Designing a nanobody against a DALR domain

How do you grip a surface where greasy side chains sit among charges, and helices give way to a loop? Every polar group you bury loses its water and needs a new partner. That is the problem posed by this DALR anticodon-binding domain-containing protein from Pseudomonadota.

Here is the target: DGANLLAGHRRASNILKAEAKKGELPTGMVQTGLPGQPEAEVALAFAVGAARTAVDAALEREDFAAAMTALAGLRAPVDAFFDQVMVNSEVPAERDNRLKLLGQVRDVMGRVADFGRIAG

And here is the starting nanobody: EVQLVESGGGLVQPGGSLRLSCVGSGRTFDIPKMGWYRQAPGQEPEFLARITWSGKIKYADSVKGRFTISRDLAKSTVYLQMDYLKPEDTAVYYCNAVSQLERPEAWGQGTQVTVSS

Computed backbone of the complex, before any changes:
């Protein structure tokens, strides 16, 4: 799971870097409930929020195992999102929301990316 | 921009096997799906197999059970193992990659597979 989480973090980061070269990345809250919004996008949005809360709590008490467990729960939603959802939508609001969501994925996974150095 | 290079084609007897490789370079990080197609002279292109980012695989009915797609993420390489080859499998085989960020999708130049006595 560690290697797969690092791969997801790298992929989100590289997509965001590529889009940042084209212009300023969108900011603001990730939205759910949008018309026609892919189920995988909605599921990832909720999963990232839950993971962020759990990781924050685990790191507050220095429970790194709990933090990694919380992040492991992101693997399936991240895989489903990358498999099923096209980030480069023709509809700007959809594209912006997906880029904001990838930003949250990068940020949450990045909080624990250094654990590989510590554990190794 | 993604670039794809196929290899592993050649002449093989009926019943034989070949393993095709497709090496990607460039921006491989934004490819959610890679796959294989083939085209015989005068025929429409035929989908064969596809593998997604998460590793989900789909095969065309015509090759299911005989062809196996796999990949090595570290090498940005996708493979097509072809077993029990038949003369009907004679075609140019193409690797394909669908980009998340840019169009059109990437295609390789193709590799010839000939199944003949």
């Amino acid at each position: 799971d560690g290697a797969n989480l690092l791969a997801g973090h790298r992929r989100a980061s590289n997509i965001l870097k590529a889009e940042a070269k084209k212009g300023e990345l969108p900011t603001g809250m990730v939205q759910t409930g949008l018309p026609g919004q892919p189920e995988a996008e909605v599921a990832l949005a909720f999963a990232v929020g839950a993971a962020r809360t759990a990781v924050d709590a685990a790191l507050e008490r220095e429970d790194f195992a709990a933090a990694m467990t919380a992040l492991a729960g992101l693997r399936a939603p991240v895989d489903a999102f990358f498999d099923q959802v096209m980030v480069n939508s023709e509809v700007p609001a959809e594209r912006d929301n997906r880029l904001k969501l990838l930003g949250q994925v990068r940020d949450v996974m990045g909080r624990v990316a250094d654990f590989g150095r510590i554990a190794g | 921009e993604v670039q794809l290079v196929e290899s592993g084609g050649g002449l093989v007897q009926p019943g034989g096997s070949l393993r095709l490789s497709c090496v990607g370079s460039g921006r491989t990080f934004d490819i959610p799906k890679m796959g294989w197609y083939r085209q015989a002279p005068g025929q429409e292109p035929e989908f064969l197999a596809r593998i997604t980012w998460s590793g989900k695989i789909k095969y065309a009915d015509s090759v299911k059970g005989r062809f196996t797609i796999s990949r090595d993420l570290a090498k940005s390489t996708v493979y097509l193992q072809m077993d029990y080859l038949k003369p009907e499998d004679t075609a140019v085989y193409y690797c394909n990659a669908v980009s998340q960020l840019e169009r059109p999708e990437a295609w390789g130049q193709g590799t010839q597979v000939t199944v003949s006595s």

The structures are modeled, so every effect on binding is a prediction, not a measurement. Numbering is sequential along each chain. All mutations are in the binder, and each trial builds on the best design so far, the baseline.

Trial 1 makes F to V at position 29 and P to F at 32, in CDR1, and L to A at 101, in CDR3. F29 rests against target N14, I15 and A18, P32 grazes R11 and F82, and L101 covers I15 and E19. What these mutations do to predicted binding is weaken it. No reliable pose emerges, perhaps because both side chains covering I15 shrink.

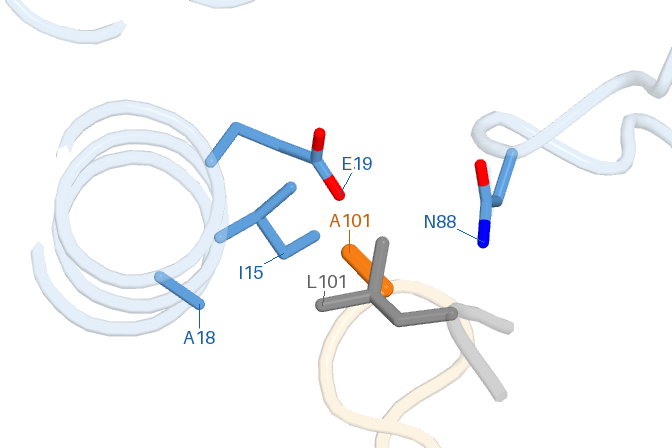
L to A at 101 near target I15, E19 and N88, with old side chains gray, new ones orange and target residues blue. Dashes in these pictures mark polar contacts in a single prediction; the text goes by what most predictions agree on, which may be fewer bonds.

Trial 2 makes F to L at 29, W to I at 53 and S to Y at 99. W53, in CDR2, lies against target A7, R11, D79 and F82 and hydrogen-bonds to D79, while S99 brushes M86. This variant shows poorer predicted binding. Its placement is uncertain, but isoleucine lacks tryptophan's broad face and hydrogen-bond donor.

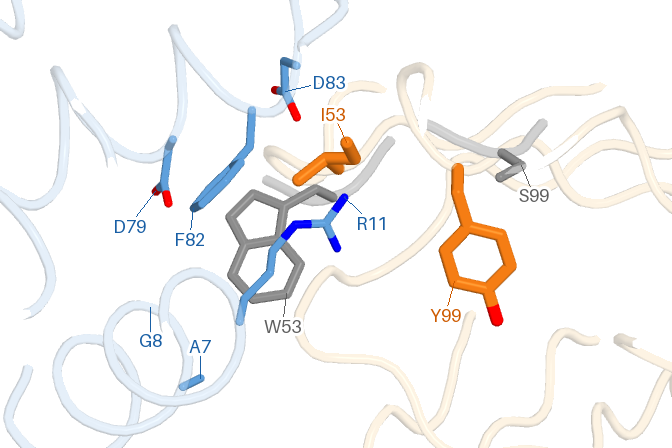
W to I at 53 and S to Y at 99, overlaid on the baseline pose near target R11, D79 and F82.

Trial 3 makes I to F at 31, L to I at 101 and R to E at 103. I31 bonds to target R11 through its backbone, as L101 does to N88, which R103 skims. For modeled binding, the combination is detrimental. Without a trustworthy pose, we can only suspect altered shape, or repulsion from target E90.

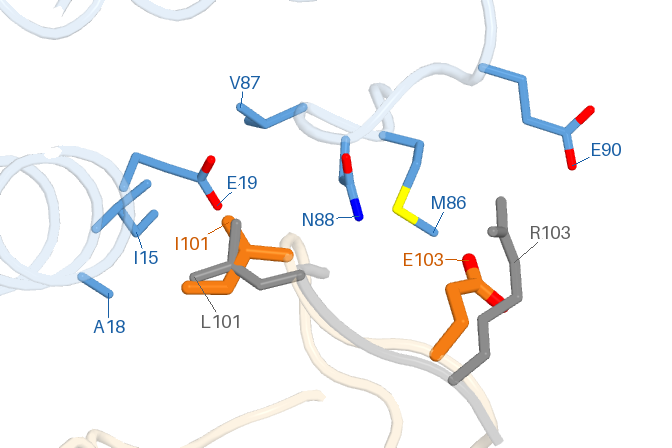
L to I at 101 and R to E at 103 near target I15, N88 and E90.

Trial 4 makes F to L at 29, D to W at 30 and I to L at 31, all residues that meet target R11. The binder is now predicted to hold on more loosely than the baseline. It finds no clear position, possibly because CDR1 is reshaped.

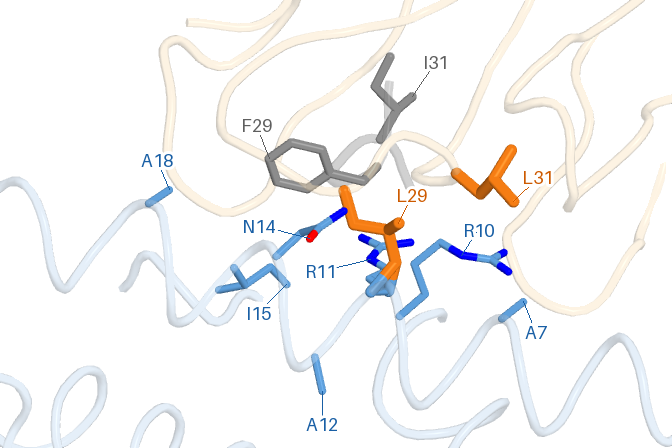
F to L at 29 and I to L at 31 near target R11, N14 and I15.

Trial 5 makes F to Y at 29 and W to Q at 53, where both rings lie on target helices, and R to H at 103, beside N88. The binder is expected to bind less tightly. The pose is again doubtful, and losing tryptophan's large surface may contribute.

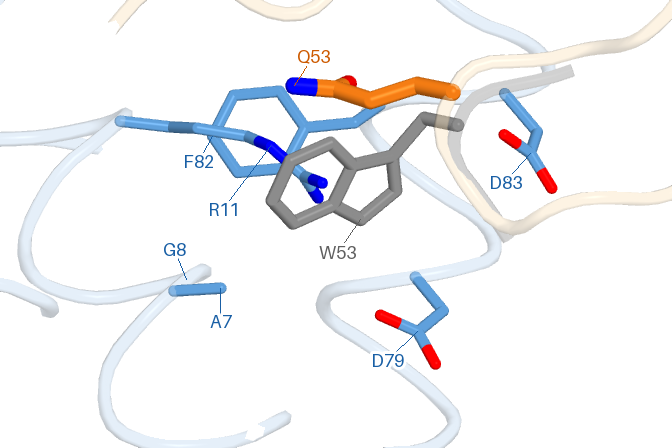
W to Q at 53 near target R11, D79 and F82.

Trial 6 makes K to I at 56, S to T at 99 and R to K at 103, which lightly touch target D83, M86 and N88, respectively. In the model, this variant engages the target about as strongly as the baseline. I56 and T99 remain marginal and K103 has no lasting contact, so little seems at stake.

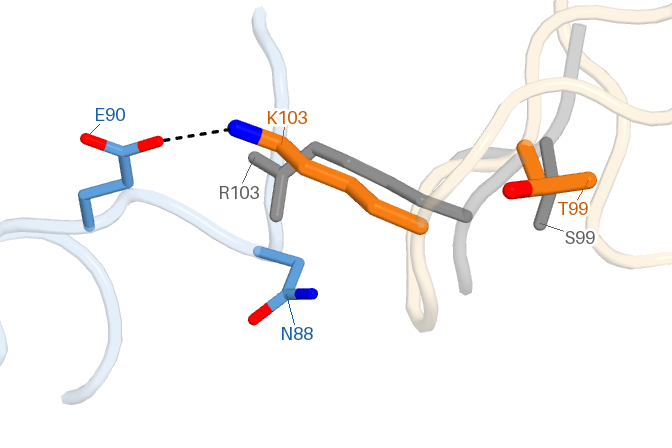
R to K at 103 and S to T at 99, with target N88 and E90.

Trial 7 makes F to S at 29, K to R at 56 and L to W at 101. F29 and L101 share target I15, and K56 skirts D83. The predicted effect is to weaken binding. No dependable pose results; serine may cover too little, and tryptophan may crowd the site.

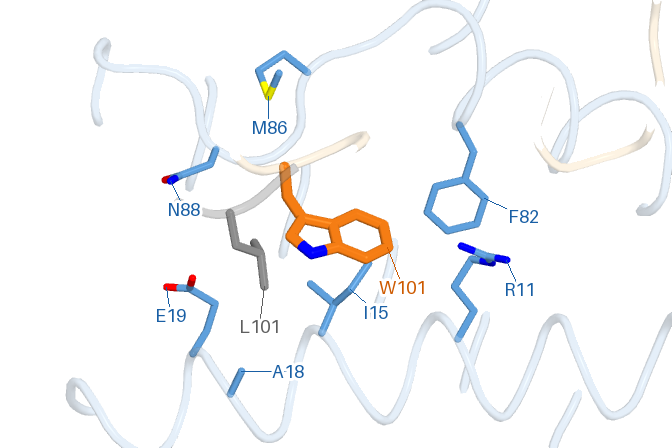
L to W at 101 near target I15, E19 and N88.

Trial 8 makes S to I at 99, which just reaches target M86, and P to E at 104, which has no steady partner. This variant shows better predicted binding and becomes the baseline. Neither new residue holds the target. Yet binder R103 now meets M86 and bonds to the N88 backbone, while binder Q100 gains V87 packing and loses its F82 backbone bond. Perhaps CDR3 settles differently.

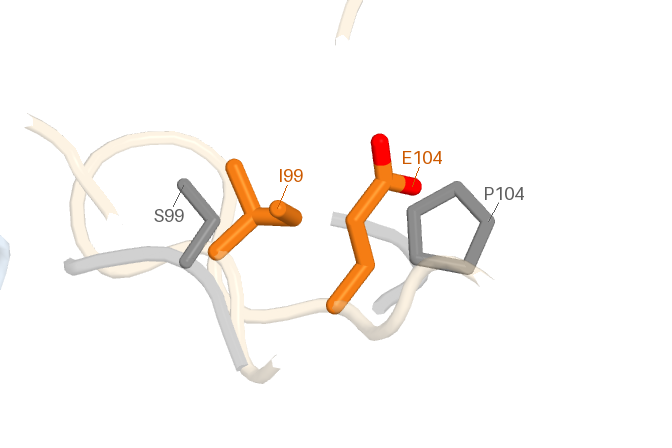
S to I at 99 and P to E at 104, with no target residue close enough to draw.

Trial 9 makes P to A at 32, S to D at 54 and L to Y at 101. P32 grazes target R11 and F82, S54 touches D79 and bonds to D83, and L101 covers I15. For predicted binding, this is highly detrimental. The pose is unresolved, but a carboxylate beside those aspartates would plausibly be repelled.

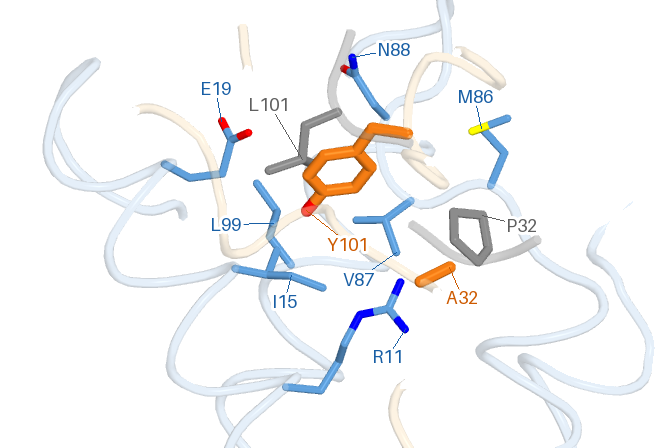
L to Y at 101 and P to A at 32 near target R11, I15 and N88.

Trial 10 makes P to Q at 32, K to I at 56 and I back to S at 99. P32 skims target R11 and F82, K56 skims D83 and Q84, and I99 has no regular contact. The binder is predicted to hold on much more tightly, giving a new baseline. Q32 bonds to the backbone of target F82 and V85 and leans on D83, while I56 and S99 stay peripheral. Binder D30 and Q100 gain bonds to R11. Q100 also recovers its F82 bond but loses packing on M86 and V87, and W53 loses its D79 bond. Glutamine's amide reaching the target backbone is the likeliest explanation, though it is not tested alone.

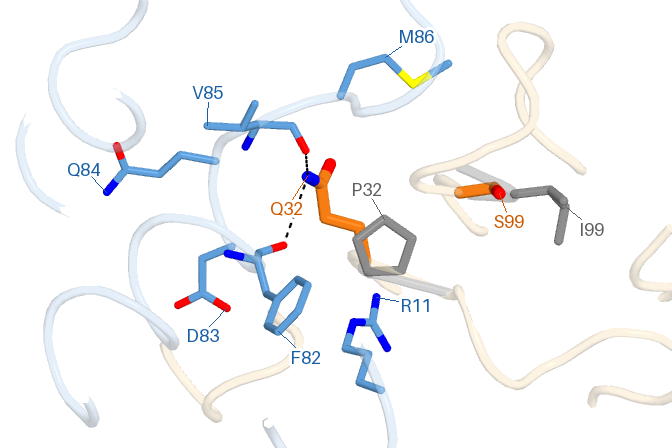
P to Q at 32 and I to S at 99 near target F82, D83 and V85.

Trial 11 makes F to Y at 29, T to G at 52 and L to P at 101. F29 lies on target I15, T52 bonds to D83, and L101, now also touching V87, bonds to N88. Binding is expected to be far weaker. No credible pose appears; glycine has no hydroxyl to offer, and proline no backbone NH.

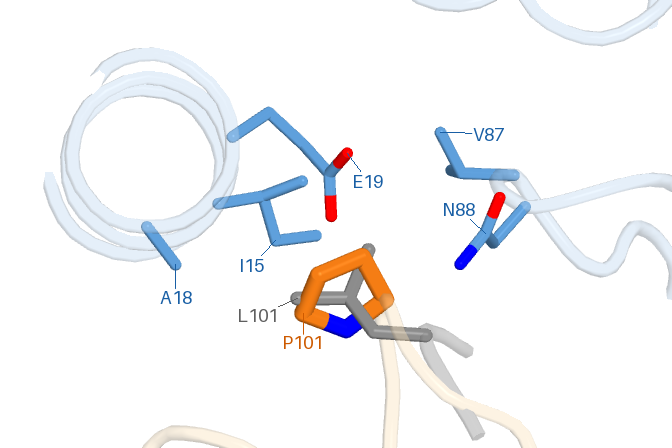
L to P at 101 near target I15, V87 and N88.

Trial 12 makes I to L at 31, S to T at 99 and L to F at 101, which meet target R11, M86 and the I15 patch, respectively. The modeled variant engages the target far less strongly. Its placement is unclear. T99 was tolerated in trial 6, so suspicion falls on the other shape changes.

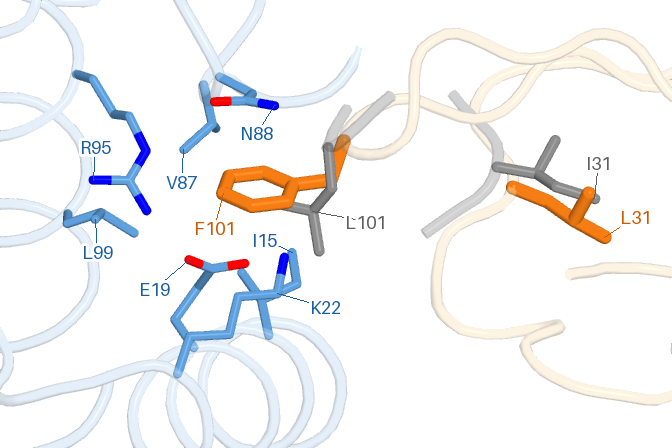
L to F at 101 and I to L at 31 near target I15, E19 and V87.

Trial 13 makes M to R at 34, I to T at 57 and K to N at 58, none in steady contact with the target. These mutations leave predicted binding about as it is, and are not kept. The replacements also stay off the interface.

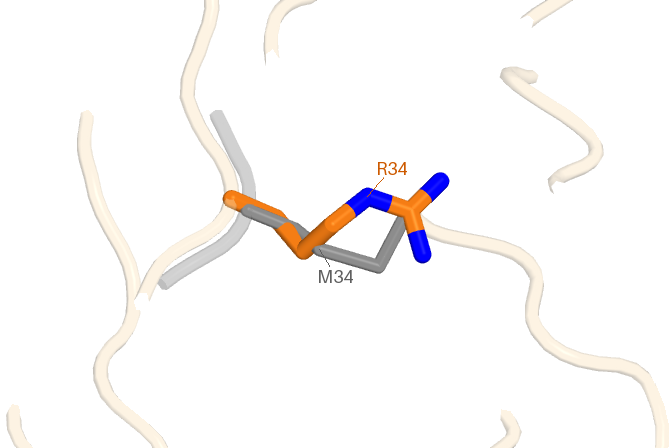
M to R at 34, with no target residue close enough to draw.

Trial 14 makes M to R at 34, K to N at 58 and E to P at 105, again positions without target partners. This variant shows better predicted binding and becomes the baseline. The new residues make no steady contact, but binder R103 gains a bond to target N88. Comparison with trial 13 points toward the proline, which may stiffen CDR3, although position 57 also differs.

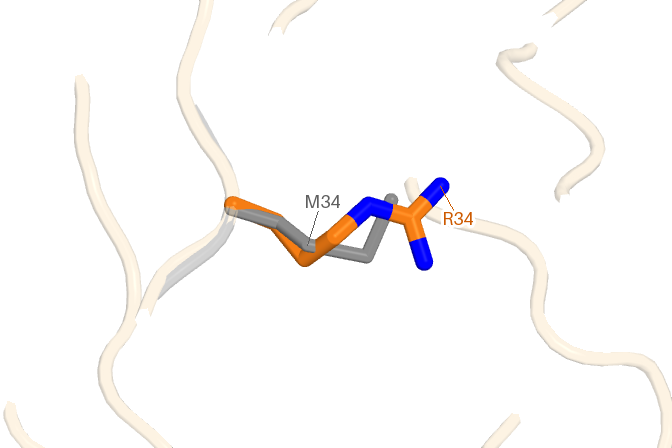
M to R at 34, with no target residue in drawing range.

Trial 15 makes N back to K at 58, R to L at 103 and P to D at 105. Of these, only R103 holds the target, lying along M86 and E90 and bonding to N88 and the S89 backbone. For modeled binding, this is severely detrimental. L103 merely brushes N88 and E90, and the others remain out of contact. Losing arginine's hydrogen bonds probably matters, as may losing the proline.

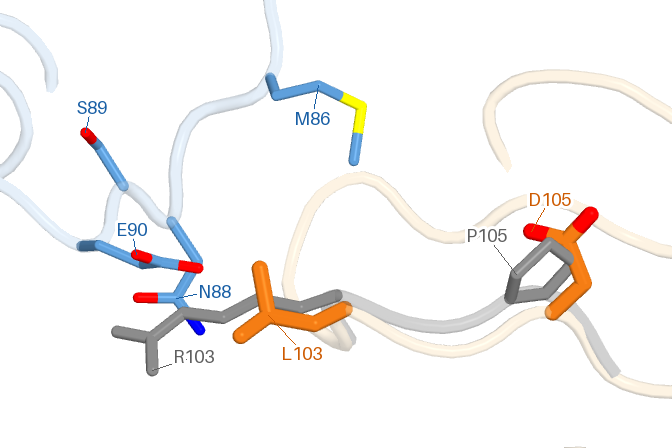
R to L at 103 and P to D at 105 near target M86, N88, S89 and E90.

Trial 16 makes D to P at 30, T to Y at 52 and S to N at 54. D30's backbone bonds to target R11, and T52 and S54 bond to D83. The binder is predicted to hold on much more loosely. No convincing pose forms; larger residues may not fit around D83, and proline may distort CDR1.

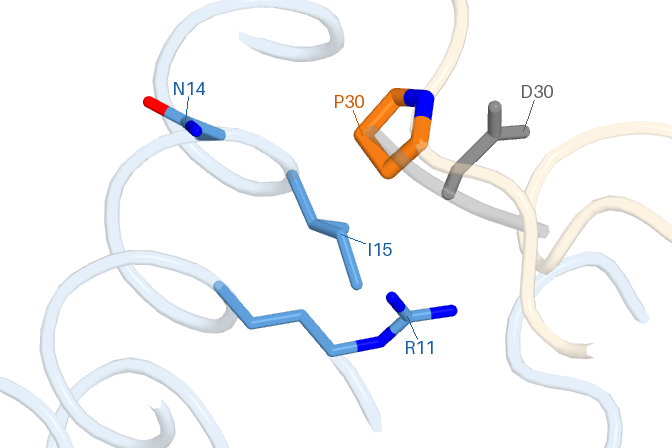
D to P at 30 near target R11, N14 and I15.

The best design is that of trial 14, carrying Q32, R34, I56, N58, E104 and P105. It is predicted to bind far better than the start, with a confidently modeled interface.

Its sequence is: EVQLVESGGGLVQPGGSLRLSCVGSGRTFDIQKRGWYRQAPGQEPEFLARITWSGIINYADSVKGRFTISRDLAKSTVYLQMDYLKPEDTAVYYCNAVSQLEREPAWGQGTQVTVSS

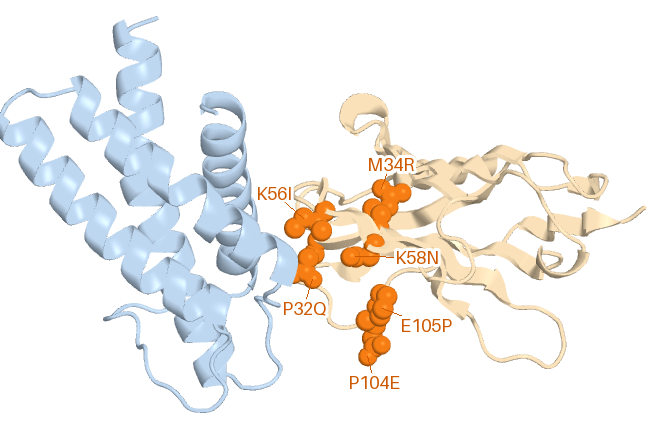
The final complex, target pale blue and binder pale orange, with side chains that differ from the start as orange spheres.

So what does this target want? Since mutations came in groups, each preference is an inference. Against the helices, the predictions favor binder F29 and L101 over target I15, a broad W53 beside R11 and F82, and a CDR1 backbone at 29 to 31 that bonds to R11. At target D83, they favor the small hydroxyl side chains of T52 and S54. Along the target backbone from F82 to S89, they favor long hydrogen-bonding side chains, Q32, Q100 and R103, perhaps supported by E104 and P105.

They argue against resizing the hydrophobic anchors, putting bulk or negative charge beside D83, and placing proline where the backbone makes a bond. The room for predicted gains lies around those anchors, where a polar side chain can reach the target's backbone.